A tryptophan on a loop marks a site where a largely nonpolar helical surface meets a short strand. The site belongs to the target, a Gfo/Idh/MocA-like oxidoreductase N-terminal domain-containing protein from Nocardia, of which the sequence here may be a single domain. Nothing below was measured; every structure and outcome was predicted.

Target sequence: MRTHPTAFAWVDLAVSPWSELDNARIRRLARQLGYRLYWPRPSVLPLVDQIRAADVDAVIAPSPTHFDVIQLHALMCVVDVETAEPRMSFARWTTFPGMVGQA

Starting minibinder, 84 residues: HMSEEEAYKMFEEFQEKVEEIMKEGKEKGLSPEEVKEKLQELFRWAIEQLSEVPEEQEELKQELFQKILRIIIRQIEEVERRAQ

Backbone model:
């Protein structure tokens, strides 16, 4: 029996200072994918640490521009990443990419 | 809409662009930050290209994305290692 899947709603306010459109896109995608949304409180912790603490199954953002490439790589080690526009789905690594060849 | 053949061609172009960035960085003595910025811009370009891959080819899209991400991360790690 499956637990109720939960997604961390993420908007980088530096990229999108505040937009009801971005929030609506996240809600729509979460509904389409069957996720319950967790809306984080403001935090000084790195995003990956916030997501680990929230114990979610995915992160949903308005677009890939809300992440830098290093941050996205780190997130994919722990959760699925979904973006609304463009619509992209980045499945969690089953084996960490930088750990290829580790015994 | 991007065909499977066009997607593989885009990936080849991506690989060529990575090589060009790394070569330019070495030849012109670009700072680690300058090279990383170029690699992040290239990553954005690649994501935009992948968004043109139709839903029927989601498996291909995921495969190419993972290869692109792995390559970019490897190059950033190399740039940072050389800066030490």
């Amino acid at each position: 029996m499956r637990t109720h899947p939960t997604a961390f709603a993420w908007v980088d306010l530096a990229v999108s200072p505040w937009s009801e459109l971005d929030n609506a896109r996240i809600r729509r995608l979460a509904r389409q994918l069957g996720y319950r949304l967790y809306w984080p409180r403001p935090s000084v912790l790195p995003l990956v640490d916030q997501i680990r603490a929230a114990d979610v199954d995915a992160v949903i953002a308005p677009s890939p521009t809300h992440f830098d490439v290093i941050q996205l790589h780190a997130l994919m080690c722990v959760v699925d990443v979904e973006t609304a526009e463009p619509r992209m789905s980045f499945a969690r690594w089953t084996t960490f990419p930088g750990m290829v060849g580790q015994a | 809409h991007m065909s499977e053949e066009e997607a593989y061609k885009m990936f080849e172009e991506f690989q060529e662009k990575v090589e060009e960035i790394m070569k330019e960085g070495k030849e012109k003595g670009l700072s680690p930050e300058e090279v990383k910025e170029k690699l992040q811009e290239l990553f954005r370009w690649a994501i935009e290209q992948l968004s043109e891959v139709p839903e029927e080819q989601e498996e291909l899209k995921q495969e190419l994305f993972q290869k692109i991400l792995r390559i970019i991360i490897r190059q950033i790690e190399e740039v940072e290692r050389r800066a030490q």

The binder began with its second and third helices against the site. Its Q40, F43, L69, I72, I73 and I76 covered the target's helical surface from V69 to M76, while its I47 and F65 reached the target's strand at F90. Binder Q62 hydrogen-bonded to the backbone of target S89, and binder Q66 and L69 rested on the target's tryptophan, W93.

The first trial introduced R44N, and the binder was predicted to bind the target more readily. Neither arginine nor asparagine at this second-helix position made lasting contact with the target, so the contacts did not explain the gain. The change was kept.

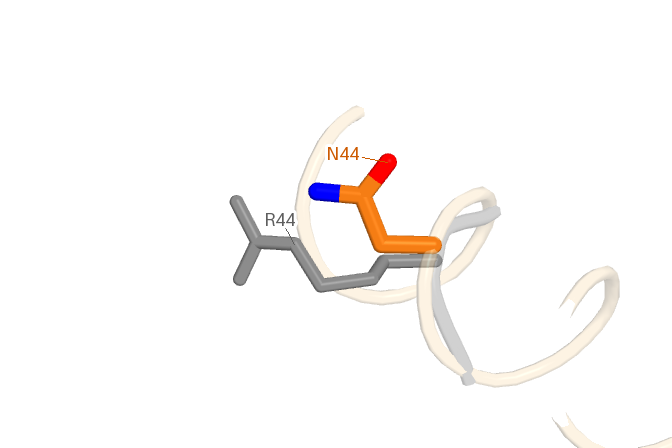
R44N, with no target residue near enough to draw; close-ups show the old side chain in gray, the new one in orange and target residues in blue. Only one of the repeated predictions is pictured each time, with dashes for its possible hydrogen bonds; the description keeps to bonds found in a majority of the models.

With F65M, the modelled complex seemed more tightly bound. On the third helix, phenylalanine had touched target L72, M76 and F90, whereas methionine settled against F90. A slimmer, flexible side chain may have let the helix seat more comfortably while keeping the contact nonpolar. The change was carried forward.

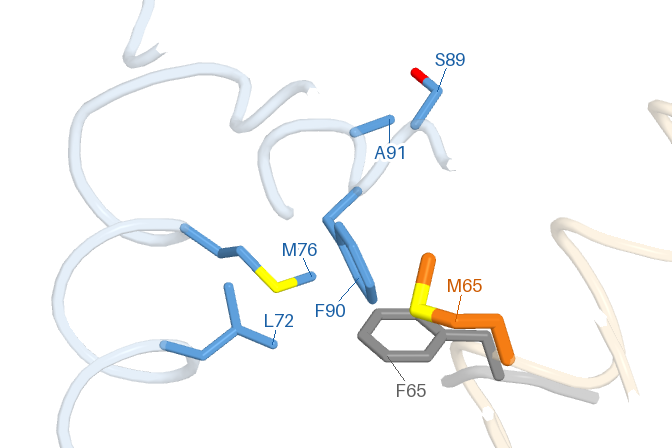
F65M beside target L72, M76 and F90.

For predicted binding, I47N was harmful. Isoleucine on the second helix had fitted against target P64, M88 and F90. Asparagine only grazed target T65, and the binder took up a different pose. A polar amide was probably a poor match for this nonpolar patch, and isoleucine stayed.

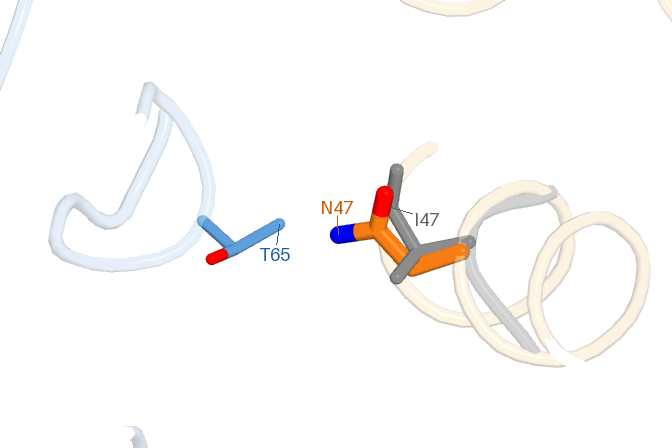
I47N near target T65, with the old binder laid onto the new pose.

The next change, Q62N, was classed as reducing predicted affinity. Glutamine on the third helix had hydrogen-bonded to the backbone of target S89, which asparagine scarcely reached. In this version of the binder, losing a methylene group apparently left the amide too far away. The change was set aside.

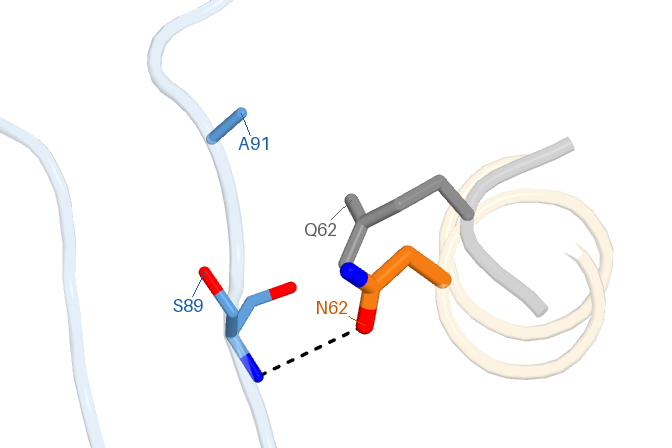
Q62N with target S89 and A91.

When L69F was compared with the best design so far, the predicted advantage lay with the existing design. Leucine on the third helix had bridged target M76 and W93. Phenylalanine met target V69, L72, H73 and M76 but gave up W93. The pose shifted, separating binder F43 from target L72 and binder I47 from target M88 and F90. The ring seemed to win new contacts at the expense of established ones, and leucine was retained.

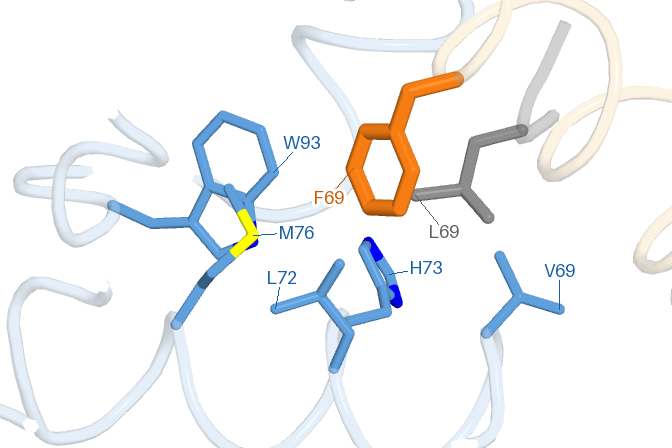
L69F among target V69, L72, H73, M76 and W93.

I47Q merited a look because it greatly impaired predicted binding. The binder again adopted another pose, with glutamine brushing target T65 in place of isoleucine's contacts with target P64, M88 and F90. Amides of both lengths had now fared badly, suggesting that polarity mattered more than reach. The change was discarded.

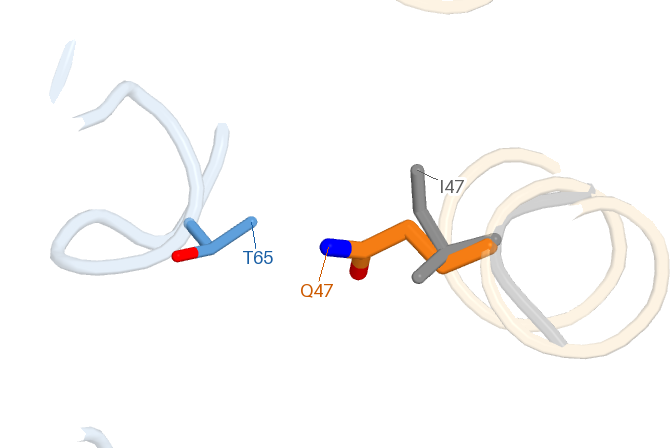
I47Q near target T65, with the old binder superimposed on the new pose.

Carrying Q40L+Q66M+L69F+I76V, the binder was expected to bind far less readily. Beforehand, binder Q40 had hydrogen-bonded to the backbone of target V69, binder Q66 and L69 had touched target W93, and binder I76 had covered target I70. The variant could not be placed reliably, so its contacts were unknown. A leucine side chain cannot supply glutamine's hydrogen bond, and L69F had been unfavorable alone, but no single change could be blamed. None was kept.

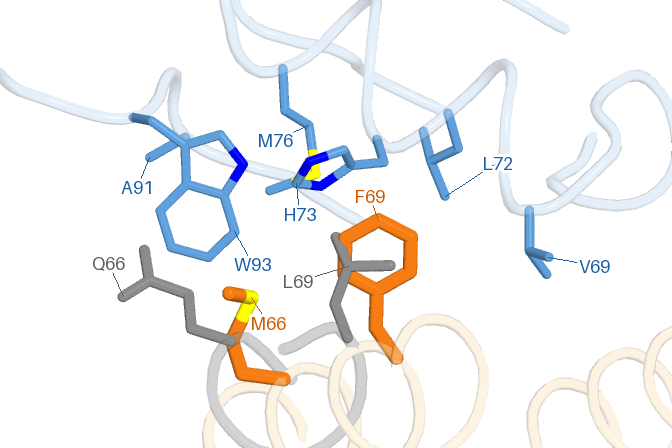
L69F+Q66M with target V69, L72, H73, M76, A91 and W93.

With Q66R, the complex appeared more tightly bound in the prediction. Glutamine on the third helix had simply leaned on target W93. Arginine preserved that contact and added hydrogen bonds to the backbone of target A91 and R92, while binder S51 picked up target M88. Arginine's length and its hydrogen-donating guanidinium group probably suited the loop's carbonyl oxygens. The change joined the design.

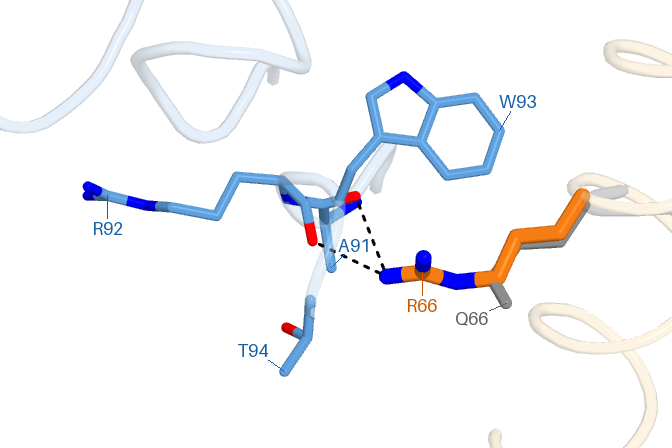
Q66R alongside target A91, R92, W93 and T94.

I76A was detrimental to computed binding. Isoleucine, toward the end of the third helix, had lain against target I70, which alanine hardly reached. Other contacts also lapsed, including binder L69 with target H73 and binder R70 with target W93. The larger side chain may have steadied this end of the interface, and it was retained.

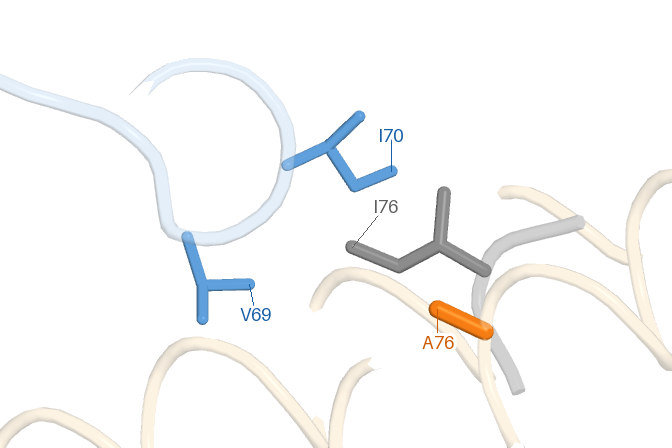
I76A opposite target V69 and I70.

The combination K36I+K61R+Q62N+K67L was classed as enhancing predicted affinity. On the third helix, R61 kept lysine's contact with target M88 and added a hydrogen bond to the backbone of target R87. Binder N62 now lay against target S89 and bonded to its backbone, as it had not when introduced alone. Binder positions 36 and 67 had no lasting target contact before or after. Nearby, target F90 gained binder F43 and lost binder I47. Additional backbone bonding was a plausible source of the improvement, although the trial isolated no individual change. All four were carried forward.

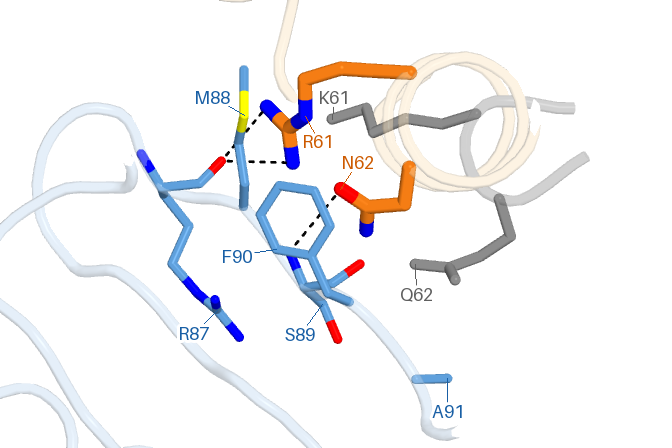
K61R+Q62N along target R87, M88, S89, F90 and A91.

Between L50H+S51M+R66M+I73F and the best design so far, predicted binding strongly favored the latter. On the second helix, binder L50 had skimmed target M88 and binder S51 had touched target P86; neither replacement held a contact. Binder M66 met target M76 and F90, without arginine's bonds to the loop. Binder F73 left isoleucine's partners, target V69 and I70, for target L72, M76 and W93, keeping H73. Lost hydrogen bonds and rearranged packing could both have contributed, and the set was rejected.

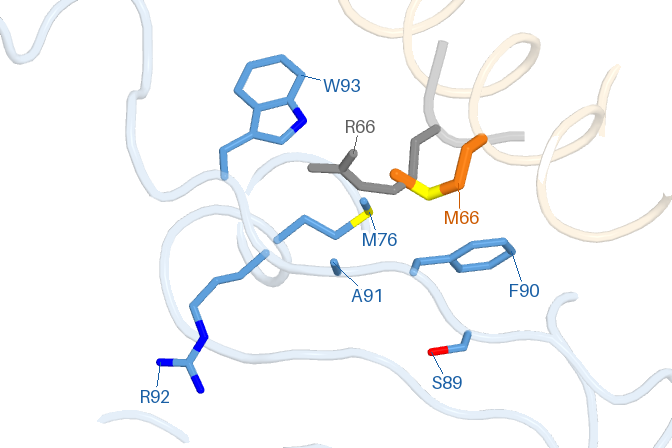
R66M with target M76, F90, A91, R92 and W93.

N62D was of interest because it left predicted binding about the same. Like asparagine, aspartate sat against target S89 and hydrogen-bonded to its backbone. The two are similar in size and both can accept a hydrogen bond, which may explain why the added charge mattered little. Asparagine remained.

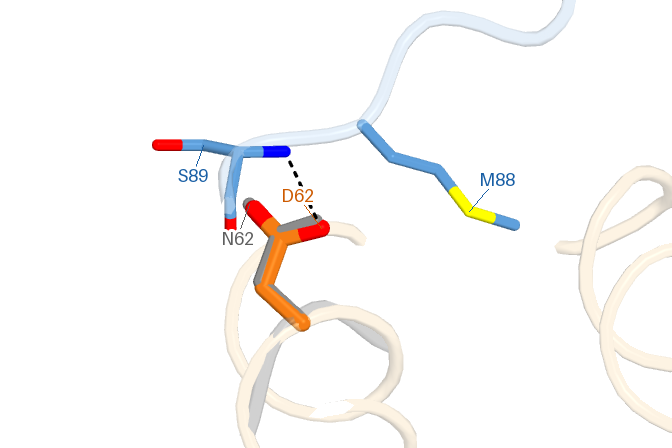
N62D next to target M88 and S89.

Given P32V+M65F+L69H+Q75A, the binder was predicted to engage the target much less readily. Binder positions 32 and 75 made no stable contact in either form. Binder F65 added target P64 and L72 to methionine's partners, M88 and F90. Binder H69 hydrogen-bonded to the backbone of target V69 but lost leucine's contacts with target M76 and W93, and binder F43 came away from target L72 and F90. Rings at 65 and 69 may have disturbed the central fit, though their effects could not be separated. These changes were dropped.

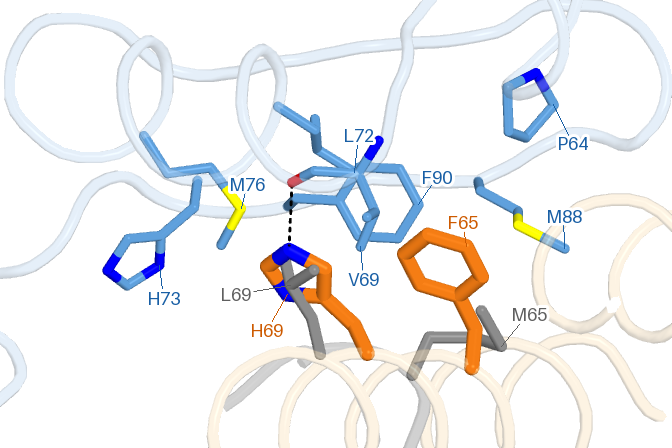
M65F+L69H amid target P64, V69, L72, H73, M76, M88 and F90.

With L69F, now tried on the updated design, the modelled complex seemed far more loosely bound. Leucine by this stage spanned target V69, L72, H73, M76 and W93, and phenylalanine kept all but W93. Binder R66 also lost its bond to the backbone of target A91, and binder F43 parted from target F90. As before, the rigid ring appeared to unsettle contacts beyond its own. Leucine stayed.

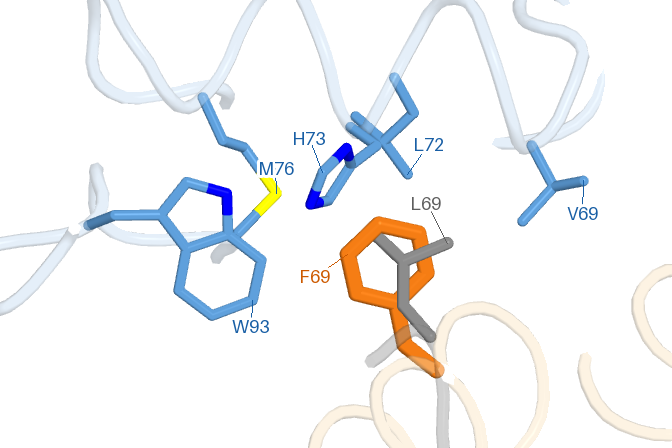
L69F facing target V69, L72, H73, M76 and W93.

For predicted binding, R70N was unfavorable. Both arginine and asparagine at this third-helix position touched target W93, so the contacts offered no clear explanation. The longer, charged arginine may have lain better against the indole ring, and it was retained.

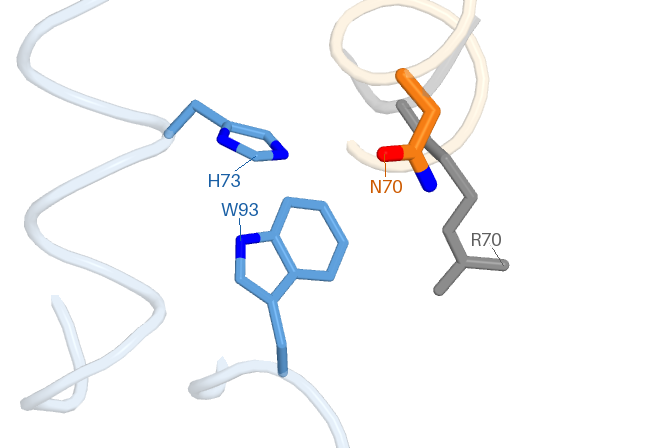
R70N near target H73 and W93.

R61M+N62L+R70I+I72L was classed as sharply reducing predicted affinity. Binder R61 and N62 had bonded to the backbone of target R87 and S89, binder R70 had touched target W93, and binder I72 had met target V69. No dependable pose emerged for the variant. Methionine and leucine side chains could not replace those hydrogen bonds, which was one possible cause among the four changes. None was adopted.

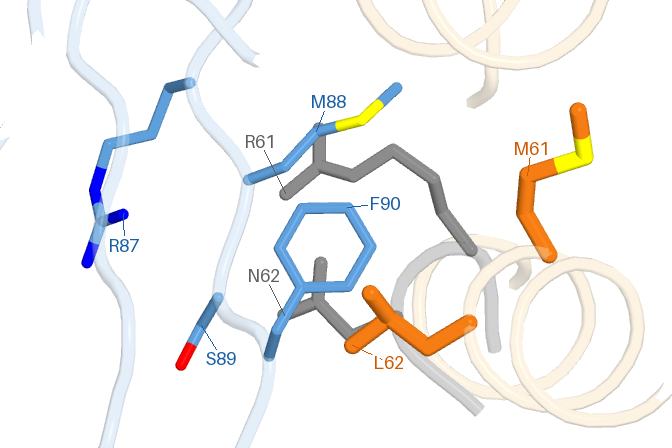
R61M+N62L with target R87, M88, S89 and F90, the variant laid onto the earlier design's pose.

The best design overall therefore carried K36I+R44N+K61R+Q62N+F65M+Q66R+K67L. It was predicted to bind far better than the starting design, through a confidently modelled interface.

Final sequence: HMSEEEAYKMFEEFQEKVEEIMKEGKEKGLSPEEVIEKLQELFNWAIEQLSEVPEEQEELRNELMRLILRIIIRQIEEVERRAQ

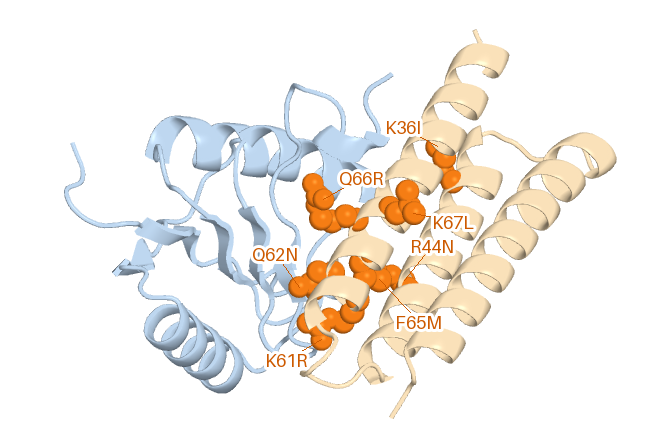
The whole final complex, with the target in pale blue, the binder in pale orange and side chains that differ from the start as orange spheres.

For this target, the predictions favored a closely fitted nonpolar center. On the binder, that meant isoleucine at 47 against target P64, methionine at 65 against target M88 and F90, leucine at 69 reaching from the target's helix to W93, and isoleucine at 76 over target I70. Binder F43, I72 and I73 completed this surface, although none was tested alone.

Around that center, the predictions favored polar side chains able to bond to the target's backbone. The clearest case was arginine at binder position 66, reaching target A91 and R92. Binder Q40 and R61 played similar roles on less direct evidence, and asparagine or aspartate served at 62 in the final setting. Arginine was also preferred to asparagine at binder position 70, beside target W93. The choices to avoid in the binder were amides at 47, phenylalanine at 65 or 69, shortening 76 to alanine and, more tentatively, replacing the backbone-bonding residues with nonpolar ones.